The target is a bacterial universal stress protein.

Target sequence: MSCEYENILVALDGSKGGEVALKEAIEVAKRNDAHLDVLRVMDLNSLEYGGAGIALDGEQIYEIEHDSEEYLLELRRKAIQEAGLKPEQIRVHLRFGNPKLVIVEDFQPEYENDLIIVGSTGKNFLQRLVVGSVAAYVIRSARCDVLVARTKEEDVKE

Starting minibinder sequence: MSVKEKIKEVRRLVDEMTVENADEGLKEIHYLVMQILFEIDKGNYPYYAAMIYDLRFNEMYDLVPESFEGFFKKYEN

The predicted pose of the binder on its target:
């Protein structure tokens, strides 16, 4: 009957699974009257341009950051205006680094999230309905509850 | 654009800044500075980005009800 969770974290990776996780996180935040942190971690190593961050230049970082800012701010606006979260319930964040370490070692302890929501699929080359490596690491290593939001093919909505 | 050219562009934007274009000019300067930081101090870039983007995103909603000092103290301690 009382709220189960107070500080929810959802990590986005730009995939469809991340979008499903976000929708679930908004609903959980509403039901619990909880704060929601929406985290986008840019994995410079996954770009693999001769050591990821070394191969990127400032113009590529600008484009990533500019696009991420537009996406995150629009996401926050929709969560408030369309989904009904209060403005003080939701914050959006952009981080750089190894996503699994940023989520588990840096962000969650600092923001004291008591629930992490992850998607069931990542942006891997197979695009399968599986738990990606970041989600798997979070499930194994997080010091709080983890909810896996599963992508269902029959739930594609137009 | 090289780091040196980005620095020149920052100086131009500062020199040309007016009350009418300050919001856009400061945004352009912000992104140039972030690009420079990435290129010359890549190892510390995650620290710069974490603090700066939390501040920017909250300022853009803001109307921020809470003190920015709370955010800065987290990163200073």
């Amino acid at each position: 009957m009382s709220c189960e969770y107070e500080n929810i974290l959802v990590a986005l990776d730009g995939s469809k699974g991340g979008e499903v996780a976000l929708k679930e996180a908004i609903e959980v935040a509403k039901r619990n009257d909880a704060h929601l942190d929406v985290l986008r971690v840019m994995d410079l190593n996954s770009l693999e341009y001769g050591g990821a961050g070394i191969a990127l230049d400032g113009e590529q970082i600008y484009e990533i950051e500019h696009d991420s800012e537009e996406y995150l701010l629009e996401l926050r606006r929709k969560a408030i205006q369309e989904a009904g979260l209060k403005p003080e319930q939701i914050r959006v964040h952009l981080r750089f680094g190894n996503p699994k370490l940023v989520i588990v070692e840096d962000f969650q302890p600092e923001y004291e999230n008591d629930l992490i929501i992850v998607g069931s699929t990542g942006k891997n080359f197979l695009q399968r309905l599986v738990v990606g490596s970041v989600a798997a690491y979070v499930i194994r290593s997080a010091r709080c509850d983890v909810l896996v939001a599963r992508t269902k093919e029959e739930d594609v909505k137009e | 654009m090289s780091v040196k050219e980005k620095i020149k562009e920052v100086r131009r934007l500062v020199d040309e800044m007016t009350v009418e274009n300050a919001d856009e000019g400061l945004k352009e300067i912000h992104y140039l500075v972030m690009q420079i930081l990435f290129e010359i101090d890549k190892g510390n870039y995650p620290y710069y980005a974490a603090m700066i983007y939390d501040l920017r995103f909250n300022e853009m909603y803001d109307l921020v009800p809470e003190s920015f000092e709370g955010f800065f103290k987290k990163y200073e301690n």

All structures and outcomes here are computed rather than measured, with effects on binding predicted by assessing modelled interfaces.

The first design applies K6Q+F38W+A50L to the starting binder. There, binder Lys6 forms a salt bridge with target Glu59, binder Phe38 rests against target Leu56, Asp57 and Ile61, and binder Ala50 lies against target Arg95. The design is a much poorer predicted binder, so the starting sequence remains the current lead. No reliable binding arrangement emerges from which to read new contacts. Removing a charge pair while enlarging two buried or closely packed side chains could disturb the fit in several ways, and these cannot be separated here.

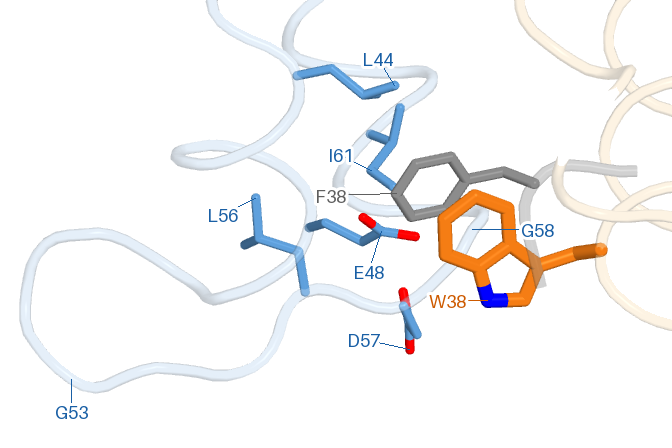
The F38W substitution near target Leu56, Asp57 and Ile61, with the old side chain in gray, the new one in orange and target residues in blue. In every panel, a dashed line is a polar contact in that particular model; the text counts only contacts that most of the models share.

The next design carries D54N+Y61F+Y75F. Binder Asp54, on helix 3, hydrogen-bonds to target His93 and Tyr111 and pairs with the positive charge of target Arg95, whereas binder Tyr61 and Tyr75, on helix 4, have no persistent contact with the target. The result is a far poorer predicted binder and is set aside. Its position on the target is uncertain. Asparagine keeps the shape of aspartate but lacks its charge, making the loss of the salt bridge a plausible cause, although the tyrosine substitutions could also affect the binder's own fold.

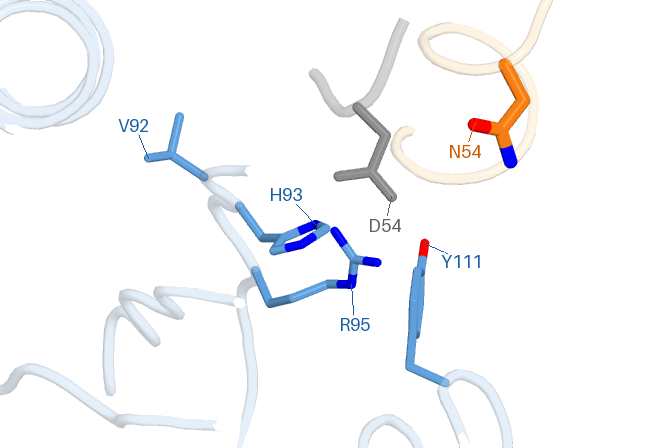
D54N, laid onto the earlier design's pose, beside target His93, Arg95 and Tyr111.

M60L changes a binder loop methionine that makes no lasting contact with the target. This design is a poorer predicted binder, and the current lead stands. The modelled complex is too uncertain to place the leucine, and the known contacts do not explain the decline.

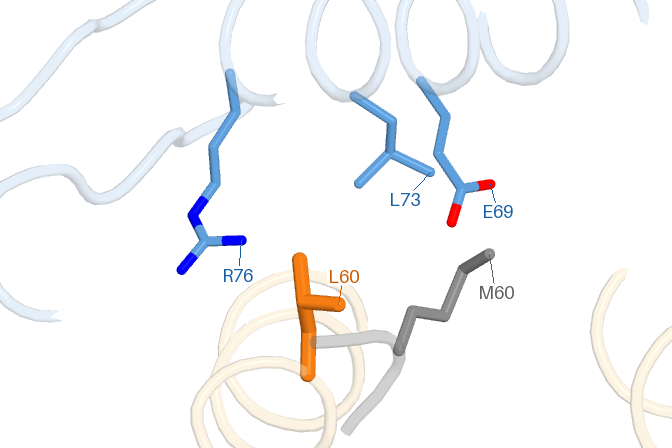
M60L with target Glu69, Leu73 and Arg76.

Y48F removes the hydroxyl from a helix 3 tyrosine of the binder that likewise has no regular partner on the target. It gives a better predicted binder and becomes the current lead. Phe48 does not engage the target either, but the binder shifts. Binder His30 now packs against target Tyr62, and binder Tyr31 exchanges its contacts with target His66 and Glu69 for packing and a hydrogen bond with target Glu59. Binder Gln35 also leaves target Gly58. The benefit is presumably indirect, perhaps arising from how the binder's helices settle against one another.

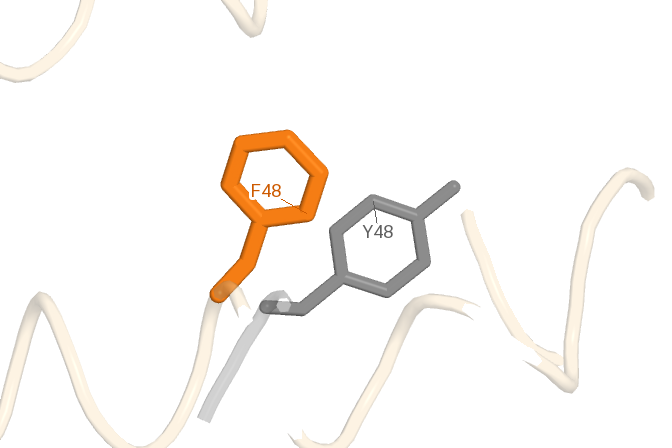
Y48F, with no target residue close enough to be drawn.

On this background, P46F replaces a proline in binder helix 3 that touches target Phe96. The design is a much poorer predicted binder and is not kept. No dependable complex is obtained. A large ring in place of a compact, rigid proline may require adjustments that the surrounding sequence does not support in this design.

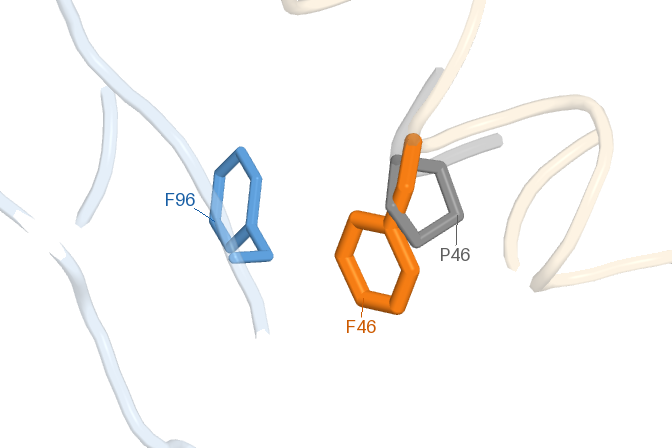
P46F next to target Phe96.

Y53Q alters the middle of the same helix, where binder Tyr53 hydrogen-bonds to target Glu65 and lies against Glu65, Glu69 and Leu94. The outcome is a better predicted binder, and Gln53 joins Phe48 in the current lead. The glutamine itself retains only the contact with target Leu94, and binder Ala49 loses touch with target Phe96. However, binder His30 gains a hydrogen bond to target Glu65, while binder Asp54 and Arg56 pack against target His93 and Glu69, respectively. A slimmer side chain probably lets its neighbours seat more closely, which would outweigh the contacts surrendered with the ring.

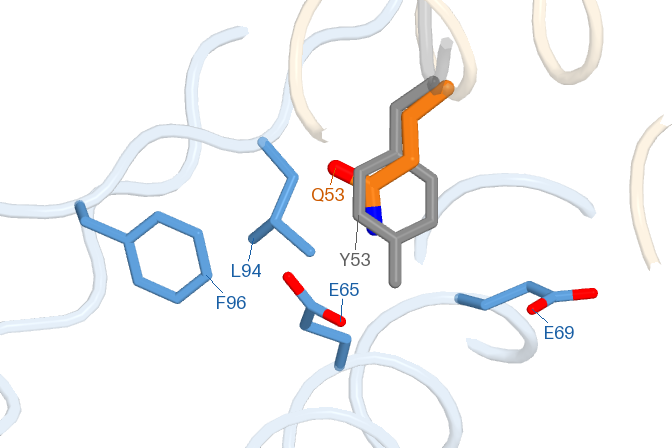
Y53Q among target Glu65, Glu69, Leu94 and Phe96.

M34R introduces a positive charge on binder helix 2, where the methionine packs against target Gly58, Glu59 and Tyr62. As a predicted binder, this design is about level with the current lead, which is retained. Arg34 keeps the packing on target Gly58 and Tyr62 and forms a salt bridge with target Glu65. Meanwhile, binder His30 loses its contacts with target Tyr62 and Glu65, and binder Tyr31 loses its hydrogen bond to target Glu59. Arginine suits this acidic helix, but its gain appears to be offset by the interactions it displaces.

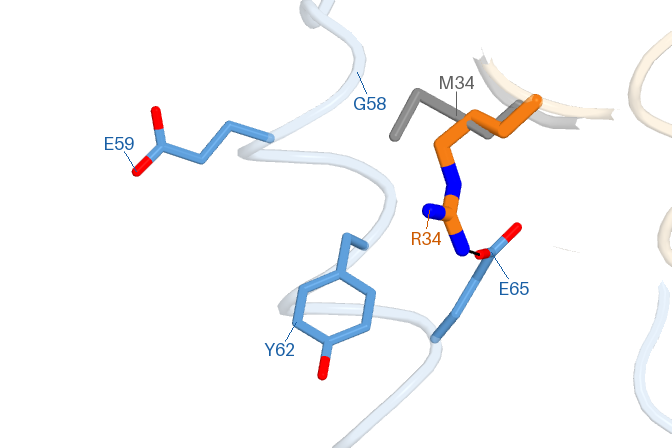
M34R with target Gly58, Glu59, Tyr62 and Glu65.

P46F is then tested with both Phe48 and Gln53 in place, again replacing the binder proline that meets target Phe96. It proves a far poorer predicted binder, leaving the current lead unchanged. The binding arrangement is once more unresolved, so the smaller residue at binder position 53 is evidently not enough to accommodate the substitution.

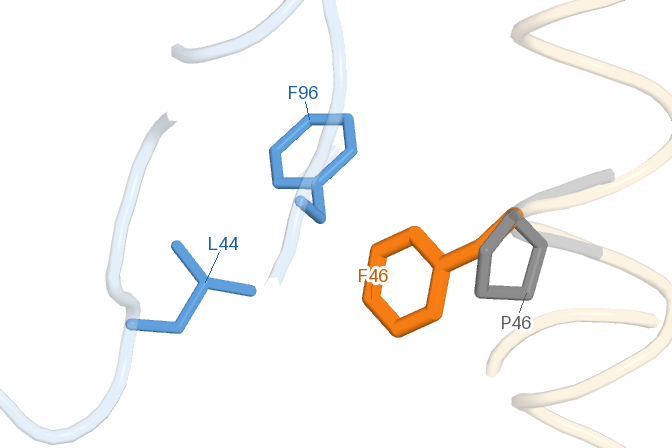
P46F near target Leu44 and Phe96.

The following design combines M34R+P46F+M60L. In the current lead, binder Met34 lies against target Gly58, Glu59 and Tyr62, binder Pro46 touches target Phe96, and binder Met60 has no stable contact. Together the substitutions yield a better predicted binder, and all three are carried forward. Arg34 again bridges to target Glu65 while packing on Gly58 and Tyr62. Phe46 reaches a hydrophobic patch formed by target Leu44, Ile61 and Phe96, and Leu60 rests against target Arg91. Binder His30 gives up its packing on target Tyr62, and binder Tyr31 separates from target Glu59.

None of these substitutions helped when tried alone, although M60L was tested only on the starting sequence. They seem to depend on their context: Arg34 and Leu60 may steady the binder in an orientation that allows Phe46 to bury its ring. The improvement can therefore be credited only to the combination.

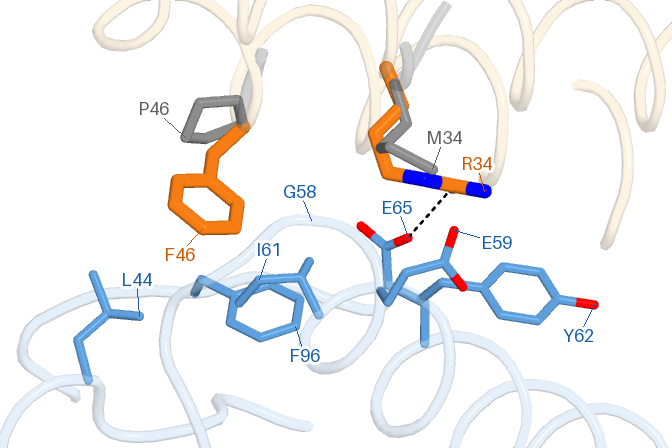
M34R and P46F with target Leu44, Ile61, Tyr62, Glu65 and Phe96.

A50Q+D54G+E59D acts on the side of the binder facing the target's strands. Binder Ala50 packs against target Arg95, binder Asp54 engages target His93, Arg95 and Tyr111, and binder Glu59, in a loop, only grazes target Arg76. This is a much poorer predicted binder, and it is discarded. Gln50 packs on and hydrogen-bonds to target Arg95, and Asp59 forms a salt bridge with target Arg76, but Gly54 makes no sustained contact. The likeliest explanation is that the new polar interactions cannot replace the network around Asp54. Glycine also tends to destabilize a helix.

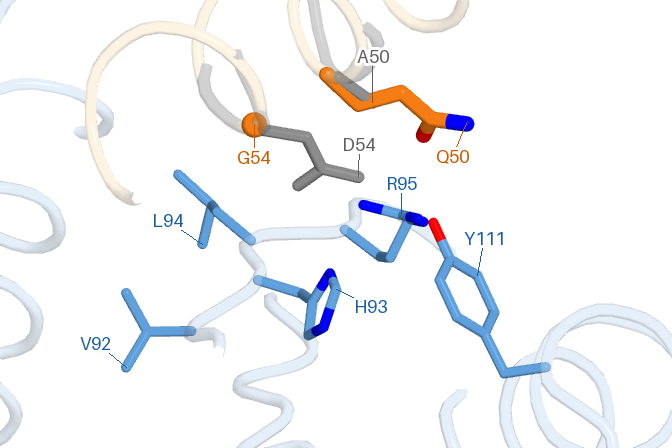
D54G and A50Q beside target His93, Leu94, Arg95 and Tyr111.

In L13I+A50S+Q53N, the affected binder residues are Leu13 on helix 1, which has no consistent target contact, Ala50, which lies against target Arg95, and Gln53, which now only brushes target Glu65 and Leu94. The design is neither a better nor a poorer predicted binder to any clear degree, so the current lead stays. Ser50 preserves the packing on target Arg95 and adds a hydrogen bond to the backbone of target Leu94. Asn53 only just reaches that leucine, Ile13 remains uninvolved, and binder Asp54 no longer packs on target His93. Positions 50 and 53 of the binder appear to tolerate small polar residues, with no net gain in this combination.

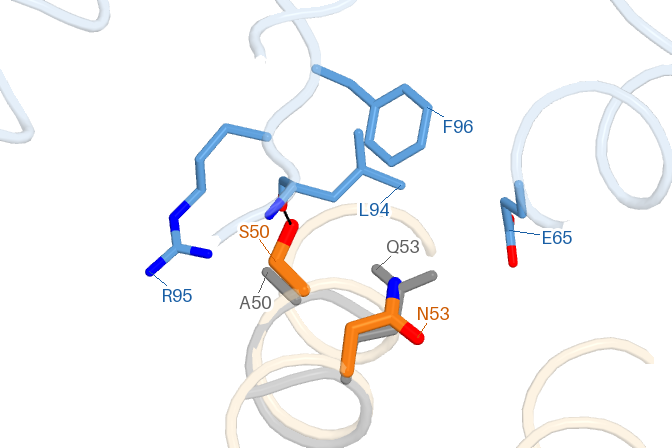
A50S and Q53N near target Glu65, Leu94, Arg95 and Phe96.

L60V shortens the binder loop residue that packs against target Arg91. A poorer predicted binder results, and leucine is retained. Val60 has no regular contact with the target, which suggests that, in this background, the extra reach of leucine is needed to meet the arginine side chain.

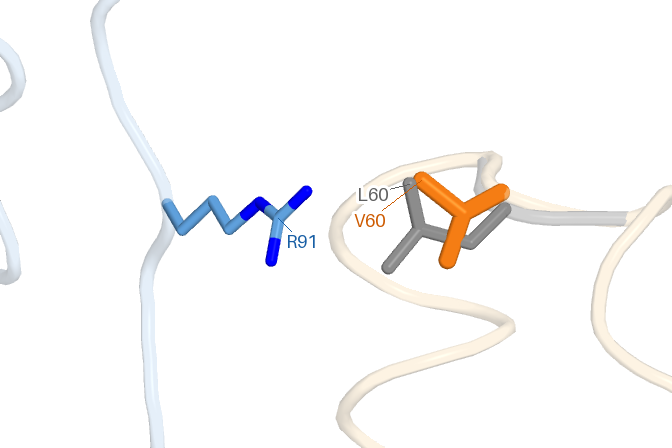
L60V beside target Arg91.

The next substitutions are Y45R+F57M+E59D. Binder Tyr45 packs on and hydrogen-bonds to target Glu65, binder Phe57 sits among target Glu69, Leu72, Leu73 and Val92, and binder Glu59 is at the edge of contact with target Arg76. The design is a far poorer predicted binder and is not adopted. Despite its complementary charge, Arg45 finds no steady partner. Met57 keeps the phenylalanine's contacts and adds target His93, Asp59 pairs with target Arg76, and binder Gln53 gains packing and a hydrogen bond with target Glu69. Elsewhere, binder Arg34 and Phe38 withdraw from target Gly58, and binder Phe46 from target Ile61. Losing Tyr45 may loosen this end of the interface, though the flexible methionine could also fill its pocket less well than a ring.

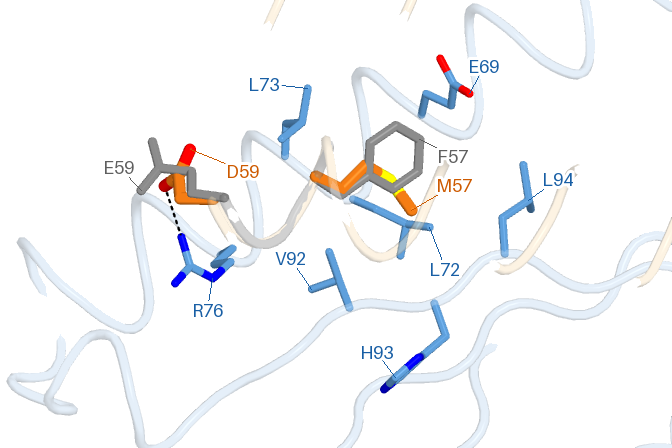
F57M and E59D with target Glu69, Leu72, Leu73, Arg76 and Val92.

D54Y+F57Y+L60E changes binder Asp54, the partner of target His93, Arg95 and Tyr111, together with Phe57, in the pocket by target Leu72, Leu73 and Val92, and Leu60, which rests on target Arg91. Compared with the current lead, which is kept, it is a poorer predicted binder. Tyr54 packs against target Arg91 and His93 but reproduces neither the salt bridge nor the hydrogen bonds, and binder Ala50 loses contact with target Arg95. Tyr57 keeps the same neighbours as phenylalanine, while Glu60 forms no stable pair with target Arg91. The lost interactions along the target's strand probably contribute, and a hydroxyl may be unwelcome in the largely nonpolar pocket.

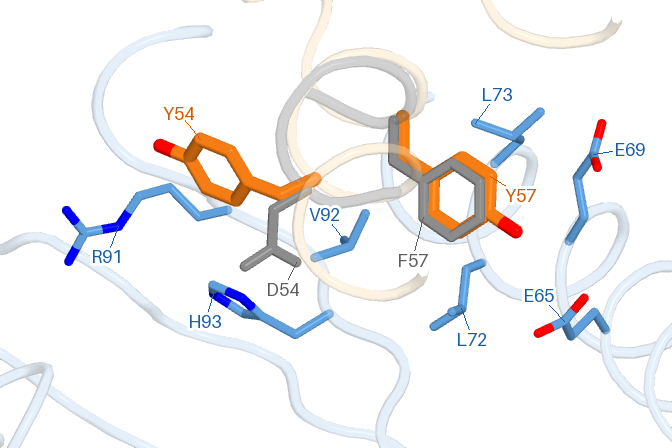
F57Y and D54Y among target Glu69, Leu72, Leu73, Arg91, Val92 and His93.

F38Y+A50L+F57Y enlarges three packing residues of the binder. Phe38 lies against target Asp57, Gly58 and Ile61, Ala50 against target Arg95, and Phe57 against target Glu69, Leu72, Leu73 and Val92. This design is a much poorer predicted binder and is dropped. It cannot be placed on the target with any certainty. Crowding or the burial of unpaired hydroxyls are possible causes. The first design also enlarged binder positions 38 and 50 and fared similarly, but neither comparison isolates them.

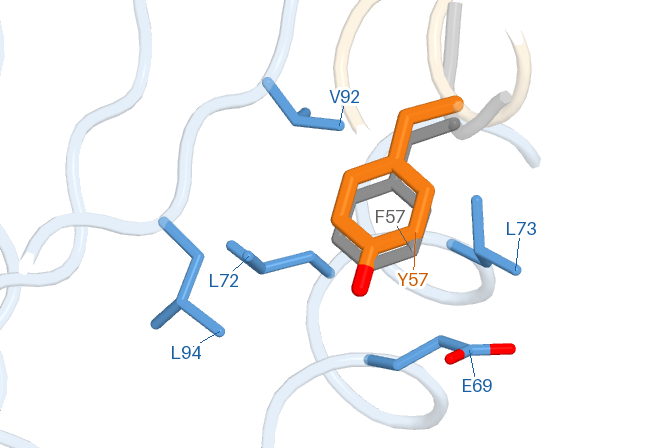
F57Y with target Glu69, Leu72, Leu73, Val92 and Leu94.

R34K+F46Y+N58Q makes chemically conservative substitutions. Binder Arg34 packs on target Gly58 and Tyr62 and pairs with Glu65, and binder Phe46 covers target Leu44, Ile61 and Phe96. Binder Asn58 packs on target Arg91 and hydrogen-bonds to the backbone of target Val92. The design is a far poorer predicted binder and does not replace the current lead. No trustworthy arrangement is found, so the reasons remain tentative: lysine lacks arginine's broad, flat charged group, tyrosine brings a polar tip to a hydrophobic patch, and glutamine may be too long for the backbone hydrogen bond.

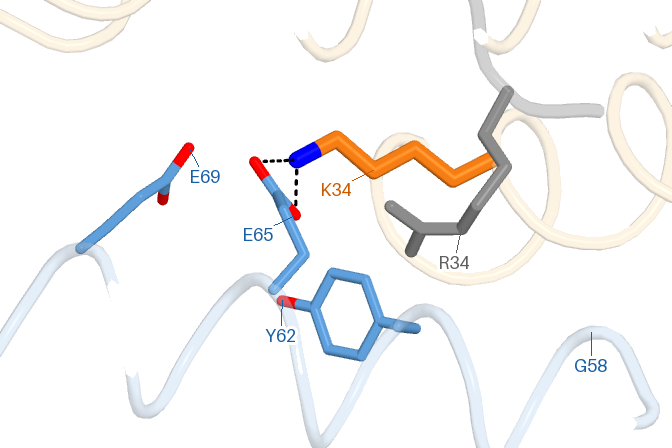
R34K near target Gly58, Tyr62, Glu65 and Glu69.

The best design overall carries M34R+P46F+Y48F+Y53Q+M60L. It is a far better predicted binder than the starting sequence, and its interface is modelled with confidence.

Final sequence: MSVKEKIKEVRRLVDEMTVENADEGLKEIHYLVRQILFEIDKGNYFYFAAMIQDLRFNELYDLVPESFEGFFKKYEN

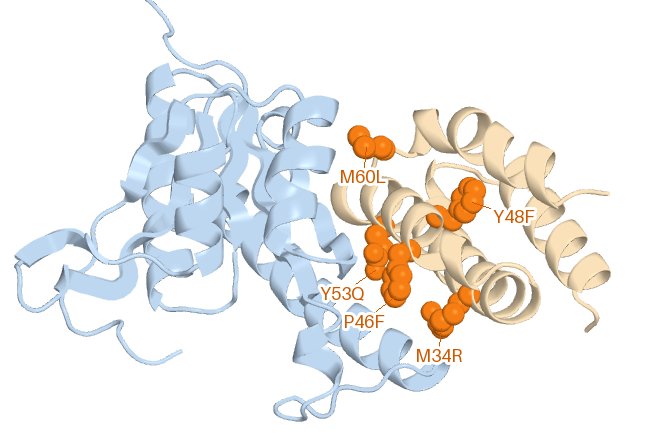
The whole final complex, with the target in pale blue, the binder in pale orange and the side chains that differ from the start as orange spheres.

For this target, the predictions favor hydrophobic anchors supported by precisely placed polar groups. Binder Phe57 occupies the pocket by target Leu72, Leu73 and Val92, and binder Phe38 packs near target Gly58 and Ile61. Binder Phe46 covers target Leu44, Ile61 and Phe96, but is favored only in the company of Arg34 and Leu60, the latter reaching target Arg91. The target's acidic helix is met by hydrogen-bond donors and positive charge, with binder His30, Arg34 and Tyr45 at Glu65, and binder Arg56 at Glu69. Along the target's strand, binder Asp54 supplies a carboxylate for His93, Arg95 and nearby Tyr111, and binder Asn58 bonds to the backbone of Val92.

The predictions also favor a small residue at binder position 50, a modest polar one in place of tyrosine at 53, and phenylalanine at 48, away from the interface. They argue against shortening Leu60 and, on the less direct evidence of combined substitutions, against replacing Asp54 or Tyr45, adding bulk at 38 or 50, or putting hydroxyls on the phenylalanine anchors.